Target, a DUF736 domain-containing protein from Acidocella: MEIGIFIKSGEEFRGTIQTLTLSAELIFSPVLVSNGKYKVLYNVFANGCQIGAAWPKTAGSISEFKVQFDDPTFPAPVQAHLVEREIGVFVLTWKRPSWRI

Starting nanobody, numbered sequentially along the chain: QVQLVESGGRLVQTGGSLRLSCAASGDTSRIALLGWFRQAPGKEREFVAAITISGGRTYYADSVAGRFTISRDNAKNTVALQMNSLKPEDTAIYYCAAMGLNPGGIPTTYWGQGTQVTVSS

A model of the two together, with the target as the first chain:
Amino acid sequence: MEIGIFIKSGEEFRGTIQTLTLSAELIFSPVLVSNGKYKVLYNVFANGCQIGAAWPKTAGSISEFKVQFDDPTFPAPVQAHLVEREIGVFVLTWKRPSWRI
Amino acid sequence: QVQLVESGGRLVQTGGSLRLSCAASGDTSRIALLGWFRQAPGKEREFVAAITISGGRTYYADSVAGRFTISRDNAKNTVALQMNSLKPEDTAIYYCAAMGLNPGGIPTTYWGQGTQVTVSS
């Protein structure tokens, strides 16, 4: 299910997560190395607090990312994917794990 | 389907101001975000500004922050871009975009035909 729309702005992703119980602005900020270059790895922020991280789904990917974020009110960390749908427009997708018999 | 019609692009002097408008029509019930992108000659299309339908949150590219203002008429699904302190680097075709979340997993992004903005020195 699609739970948010994000805009790539410079080196960041910015947008909102919207589910039945969640409505928050998230910012994906790239990790800056000491030589001023950005890593592919992102820190995920909500309300100025770091709540998670994102990584390329495959090495060198710029269009698909694995995303994990957590909150004390969650029963488990959220595992999601950030996927480009249009140039500069990304959608955060989530699927309930189906590991029960 | 959603149709988008941009207007207001023209020639303007450096330091000048310009207001673009975009009218969305058709079935807009699934649109979550309205915005503007631009494409300068020889460059990729880049994000400019966006506004959420619910809550009115605004997003701006760093290159336009503080100079451009996006606004929306809540009753009409019309979005406007006020562009102040224009620079030659702002010269581009400006595209209106409407973006939605689809519970069926089908992405819904609609684009206008674009309007030319030219900033002379």

The site spans target strands within residues 2 to 25 and a turn between target Arg85 and Val89. The nanobody meets it with all three CDR loops and its framework residues Phe37 and Phe47. Nothing here rests on binding measurements; every structure and effect is predicted. Each variant mutates the incumbent, the best binder so far.

The first mutation is leucine 101 to phenylalanine, in CDR3, where the leucine lies across target Glu2, Ile3, Gly4 and Ile5. The predicted verdict is roughly neutral, and the starting design stays. The pose shifts, and the ring rests on target Gly4, Ile5 and Gln18. This stretch seems to accept a larger hydrophobe without rewarding it.

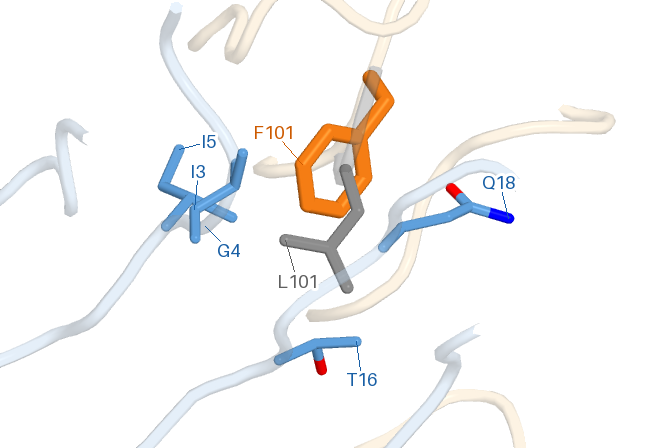
Leucine 101 to phenylalanine near target Gly4, Ile5 and Gln18, the old binder laid onto the new pose, with old side chains gray, new ones orange and target residues blue. Only one of the repeated predictions is pictured each time, with dashes for its possible hydrogen bonds; some don't hold up in repeat predictions, and the text doesn't count them.

The next variant combines serine 54 to phenylalanine, arginine 57 to tyrosine, tyrosine 59 to isoleucine and glycine 105 to leucine. Ser54 has no steady contact, Arg57 forms a salt bridge with target Glu25, Tyr59 leans on target Arg14, and Gly105 grazes target Glu2. Its predicted affinity comes out behind the incumbent's. No reliable pose emerges; losing the charge pair is one possible cause.

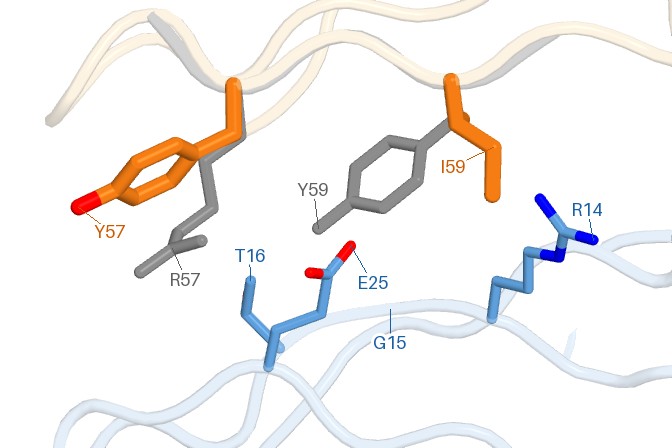
Tyrosine 59 to isoleucine and arginine 57 to tyrosine, overlaid on the earlier pose near target Arg14 and Glu25.

Glycine 100 to lysine comes with proline 107 to glutamate. The glycine brushes target Glu2 and Ile5, and the proline rests on target Arg85. Under these mutations, predicted affinity moves downward. The placement becomes uncertain, although both new charges look complementary to the target. Replacing glycine and proline may disturb the shape of CDR3.

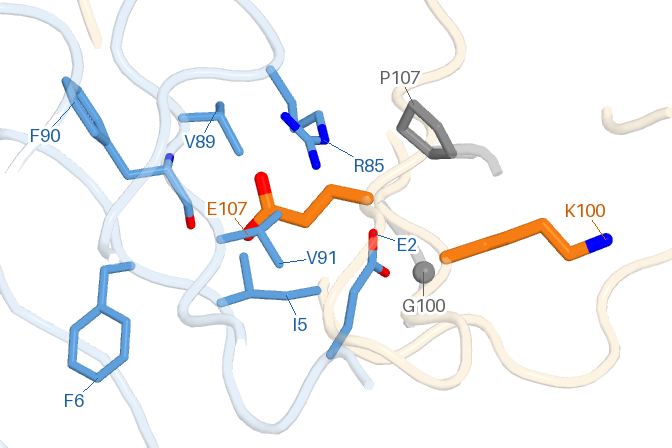
Proline 107 to glutamate and glycine 100 to lysine, overlaid on the earlier pose near target Glu2 and Arg85.

Leucine 33 to isoleucine, tyrosine 59 to arginine, leucine 101 to alanine and asparagine 102 to arginine are scored together. The old residues touch, respectively, target Ile5, Arg14, the Glu2 to Ile5 stretch, and Glu2 through a backbone hydrogen bond. Verdict: a predicted loss, with no dependable pose. Alanine gives up hydrophobic surface and Arg59 may repel target Arg14, but neither effect is isolated.

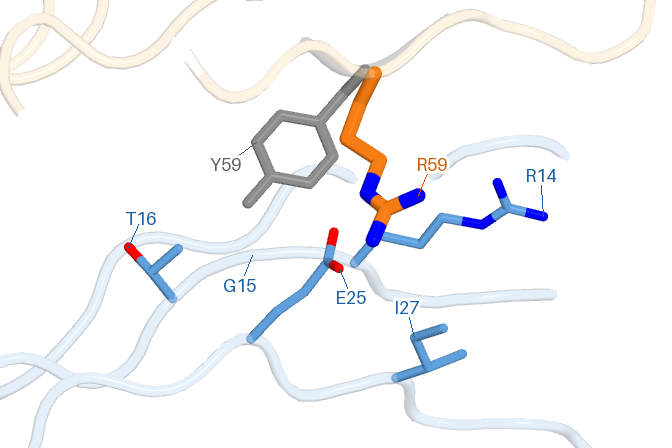
Tyrosine 59 to arginine, overlaid on the earlier pose near target Arg14, Thr16 and Glu25.

Another variant joins leucine 33 to valine, serine 54 to threonine, tyrosine 59 to glycine and leucine 101 to valine. Ser54 is free, while the others cover target Arg14 and the strand around Ile5. Set against the incumbent, it comes out behind in predicted affinity. Its pose is unresolved, plausibly because the contacting side chains all shrink.

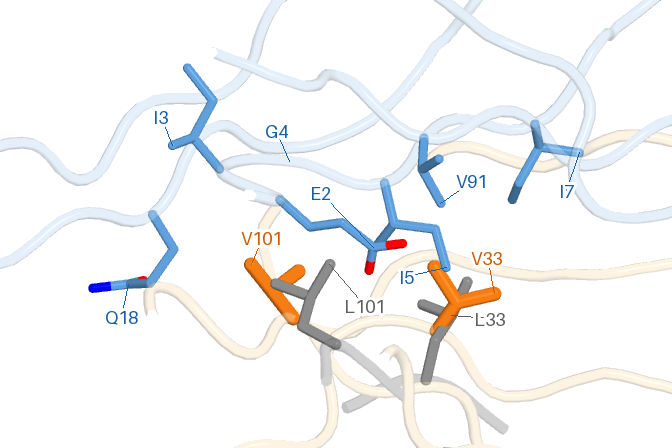
Leucine 101 to valine and leucine 33 to valine near target Gly4, Ile5 and Ile7.

Leucine 101 to glutamate and proline 107 to methionine replace the residues on the target's first strand and its Arg85. Modelled affinity moves downward, and no convincing complex forms. A carboxylate probably suits neither the greasy target Ile5 nor the acidic Glu2, though methionine may contribute.

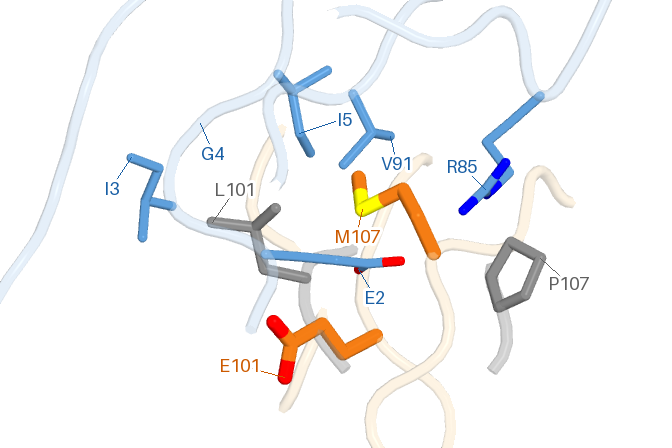
Leucine 101 to glutamate and proline 107 to methionine, overlaid on the earlier pose near target Glu2, Ile5 and Arg85.

Glycine 100 to phenylalanine is scored with leucine 101 to aspartate, changing a light and a broad contact around target Glu2 and Ile5. Verdict: a predicted loss. With the pose in doubt, crowding at 100 and a buried charge at 101 are both plausible explanations.

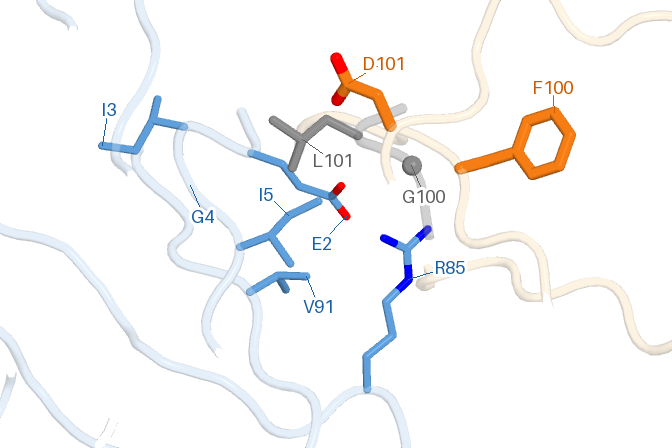
Leucine 101 to aspartate and glycine 100 to phenylalanine near target Glu2, Ile5 and Arg85.

Alanine 32 to glycine removes a CDR1 methyl group that just reaches target Ile5. The variant's predicted affinity comes out behind, and its placement is unreliable. So faint a contact hardly explains this; glycine may loosen the loop.

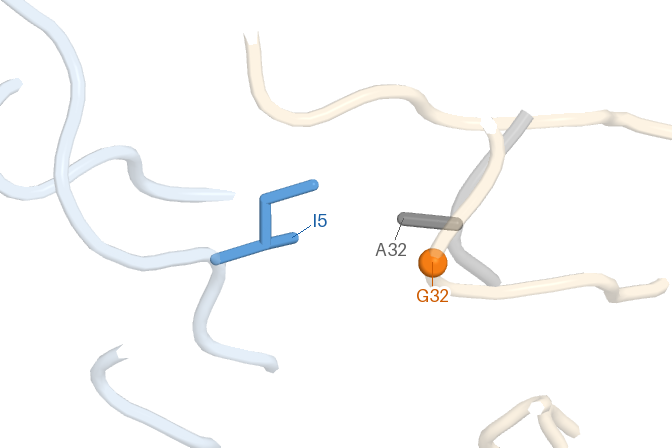
Alanine 32 to glycine beside target Ile5.

Leucine 101 to valine now appears alone, shortening the side chain over target Glu2 to Ile5. Under it, expected affinity moves downward, with no settled pose. Valine is still hydrophobic, so reach or branching near the backbone probably matters too.

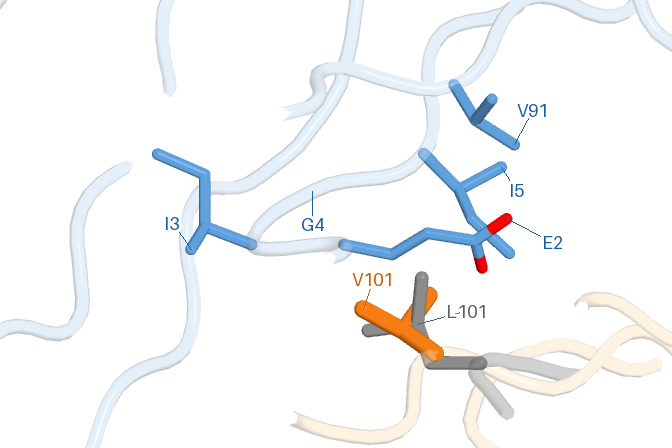
Leucine 101 to valine near target Glu2, Ile3, Gly4 and Ile5.

Leucine 101 to threonine is scored at that same contact. Verdict: a predicted loss, again without a trustworthy pose. Threonine has valine's shape plus a hydroxyl, which fits the inference that this strand needs a longer nonpolar partner.

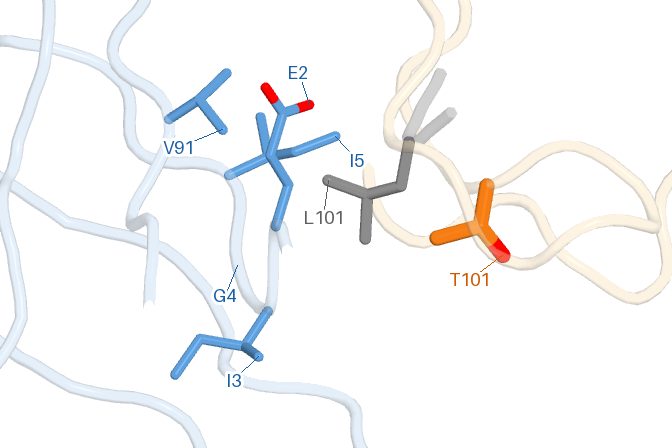
Leucine 101 to threonine near target Glu2, Ile3, Gly4 and Ile5.

Alanine 32 to isoleucine, glycine 55 to arginine, proline 103 to isoleucine and glycine 105 to serine come together. Ala32 skims target Ile5 and Gly105 skims target Glu2; the other two have no lasting contact. Predicted affinity comes out ahead, and this variant becomes the incumbent. Only Ile32 among the new residues steadily touches the target, at Gln18. Elsewhere, binder Glu44 meets target Ile87, Asn102 settles against target Glu2, and Gly100 gains a backbone hydrogen bond to target Arg85. The binder may seat better overall, but no single mutation can be credited.

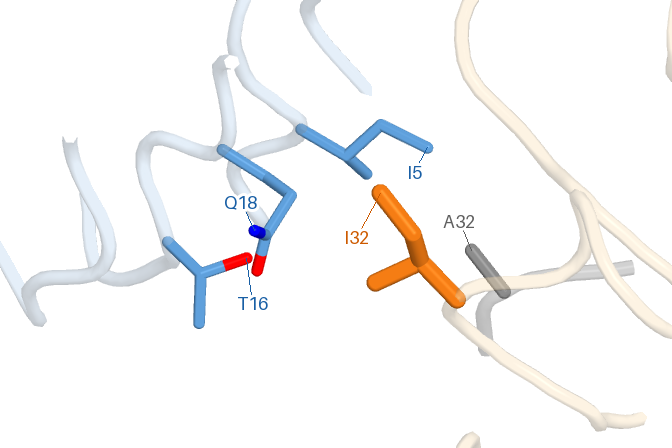
Alanine 32 to isoleucine near target Ile5, Thr16 and Gln18.

Leucine 33 to isoleucine and arginine 57 to lysine alter the contact with target Ile5 and the salt bridge to target Glu25. Predicted affinity hardly moves, so the incumbent stays. Both new residues keep their partners, though the salt bridge disappears and binder Tyr59 leaves target Ile7. That bridge appears dispensable here.

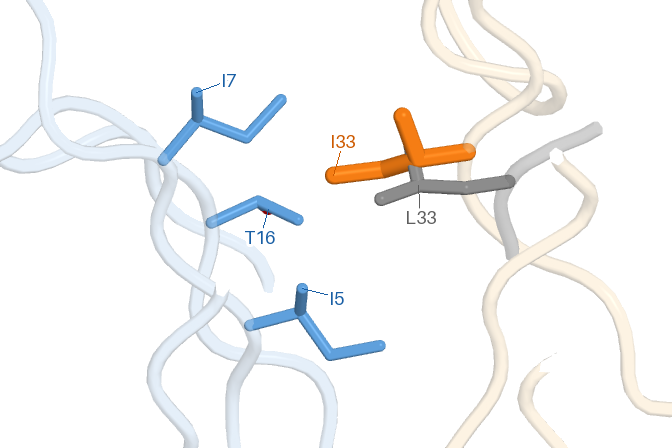
Leucine 33 to isoleucine near target Ile5, Ile7 and Thr16.

Glycine 100 to leucine and asparagine 102 to threonine are scored together, at residues making backbone hydrogen bonds to target Arg85 and Glu2, respectively. Verdict: a large predicted loss. No credible pose remains, perhaps because the new side chains distort the loop that presents those bonds.

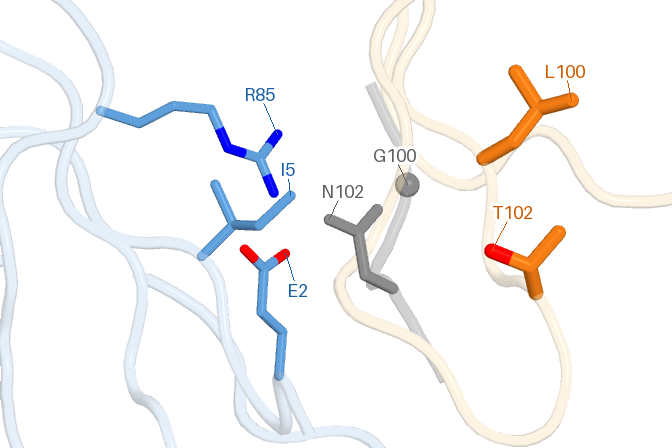
Asparagine 102 to threonine and glycine 100 to leucine, overlaid on the earlier pose near target Glu2 and Arg85.

Threonine 52 to aspartate changes a CDR2 residue with no steady target contact. The variant's predicted affinity comes out far ahead, making it the incumbent. Asp52 hydrogen bonds to target Thr16. Binder Leu33 also reaches target Ile7, Phe47 meets target Gly88, and Arg55 takes over from Arg57 in pressing on target Glu25. The short carboxylate suits a hydroxyl partner and may also organize its loop.

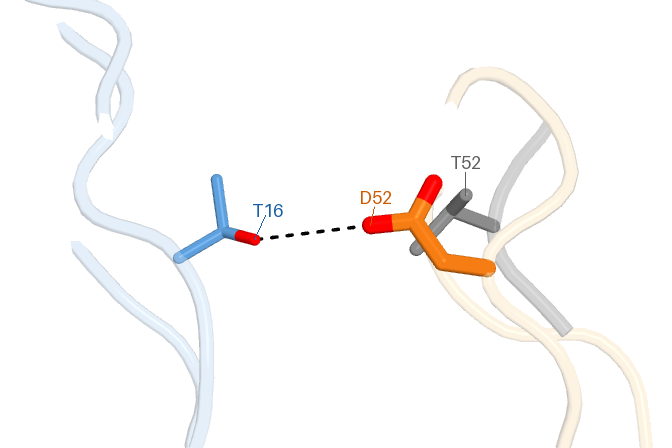
Threonine 52 to aspartate beside target Thr16.

Asparagine 102 to valine replaces a residue that now lies against target Glu2 and hydrogen bonds to it through both side chain and backbone. Under this mutation, predicted affinity moves downward. Valine keeps the packing and the backbone bond but loses the side-chain bond, suggesting that the amide is useful.

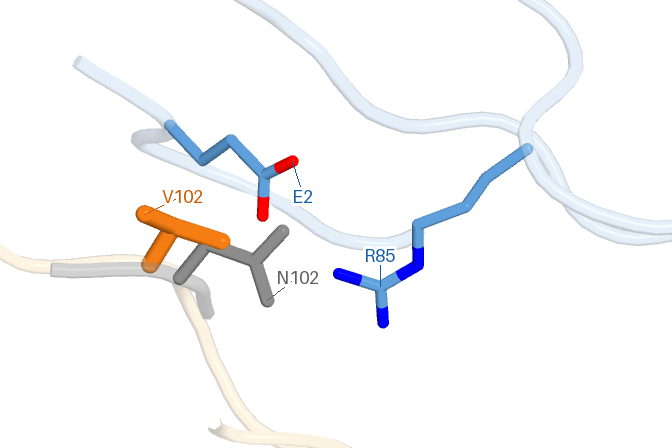
Asparagine 102 to valine near target Glu2 and Arg85.

Leucine 33 to valine is scored with arginine 55 to phenylalanine. Leu33 spans target Ile5 and Ile7, while Arg55 hydrogen bonds to target Ser23 and lies along Ala24 and Glu25. Verdict: a large predicted loss. Val33 keeps only target Ile5, and Phe55 touches target Thr16 and Ala24 without the hydrogen bond. Binder Phe47 also loses its backbone bond to target Ile87. Shorter reach and lost polarity could each unseat the binder.

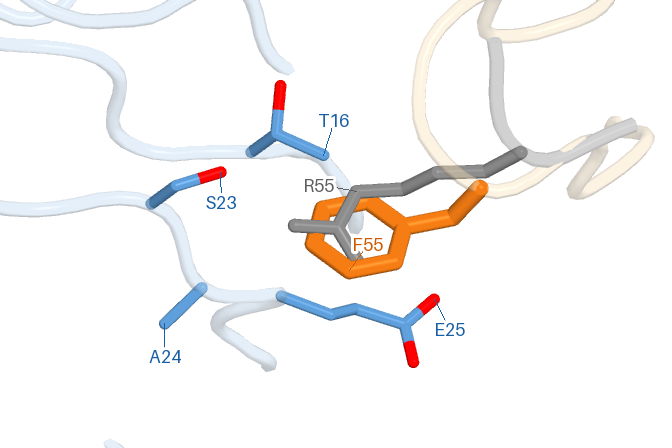
Arginine 55 to phenylalanine near target Thr16, Ser23, Ala24 and Glu25.

Serine 54 to lysine and threonine 108 to alanine change residues that make no regular target contact. Predicted affinity comes out ahead of the incumbent's, and both are carried forward. Neither new residue engages the target. Binder Arg55 gains contact with target Thr16 while Asp52 loses its hydrogen bond, so that bond may not be aspartate's whole value. The contacts leave this gain unexplained.

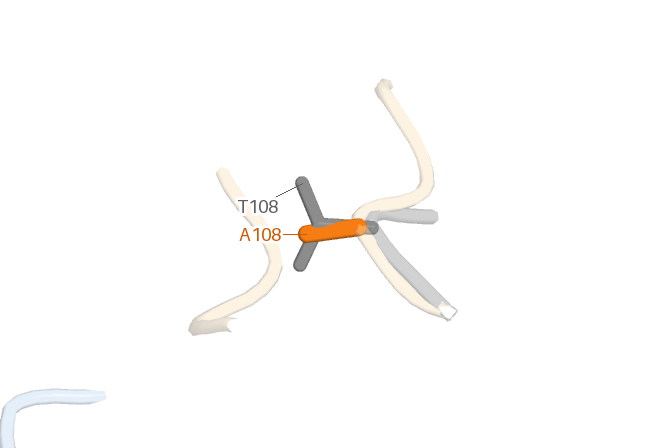
Threonine 108 to alanine, with no target residue close enough to draw.

Methionine 99 to tryptophan and glycine 100 to lysine replace a contact with target Val89 and the backbone bond to target Arg85. Modelled affinity moves sharply downward. Trp99 hydrogen bonds to target Glu2 and covers Gly4 and Ile5, but Lys100 holds nothing. Binder Ile32 and Leu33 lose target Ile5 and Ile7, respectively. The added bulk seems to displace contacts that new ones, including a salt bridge from binder Arg45 to target Glu86, cannot replace.

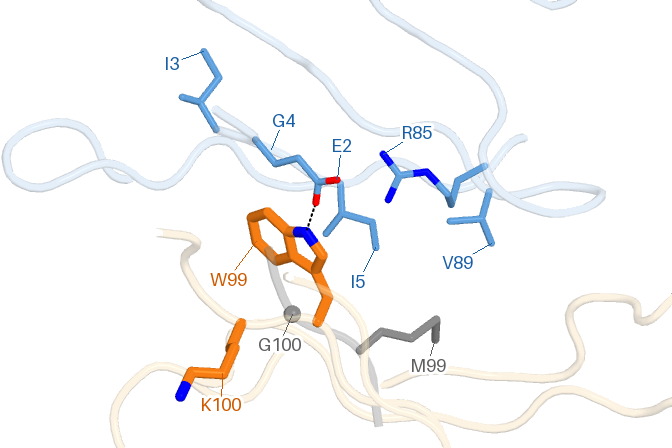
Methionine 99 to tryptophan and glycine 100 to lysine near target Glu2, Ile5, Arg85 and Val89.

Arginine 55 to methionine is scored with glycine 100 to tyrosine. The arginine touches target Thr16, Ser23 and Glu25, and the glycine bonds to target Arg85. Verdict: a large predicted loss. Met55 retains only target Thr16. Tyr100 keeps the backbone bond, but binder Thr109 loses its hydrogen bond to target Arg85 and Phe47 leaves target Gly88. Either lost polarity at 55 or bulk at 100 could be responsible.

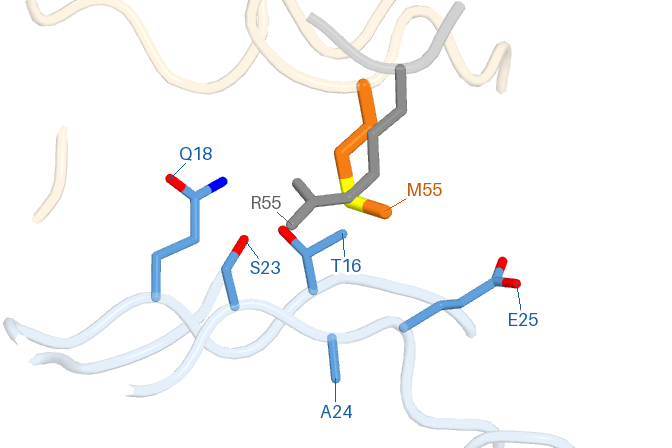
Arginine 55 to methionine near target Thr16, Ser23 and Glu25.

The best design carries Ile32, Asp52, Lys54, Arg55, Ile103, Ser105 and Ala108. It has a confidently modelled interface and is predicted to bind far better than the start.

Final sequence: QVQLVESGGRLVQTGGSLRLSCAASGDTSRIILLGWFRQAPGKEREFVAAIDIKRGRTYYADSVAGRFTISRDNAKNTVALQMNSLKPEDTAIYYCAAMGLNIGSIPATYWGQGTQVTVSS

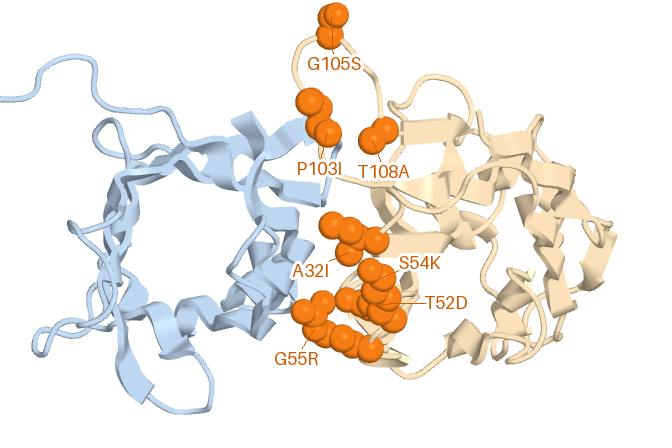
The final complex, with the target pale blue, the binder pale orange and side chains that differ from the start as orange spheres.

The predictions favor hydrophobic cover for the target's first strand: binder Leu101, or equally phenylalanine, over target Gly4 and Ile5, with Ile32 and Leu33 on target Ile5 and Leu33, Phe47 and Tyr59 on target Ile7. Framework Phe37, Glu44, Glu46, Phe47 and Trp111 hold the target's Glu86 to Val89 turn, though none is varied here.

Around that core, they favor polar partners: aspartate at binder position 52, the clearest single gain, Asn102 against target Glu2, and probably Arg55 along target Ser23 and Glu25. They disfavor valine or threonine at 101, valine at 102 and glycine at 32. Acids at 101, valine at 33, nonpolar residues at 55 and replacements of Tyr59 or Gly100 also fare poorly, though only in combinations. Glycine remains the safest choice at 100, where its backbone meets target Arg85.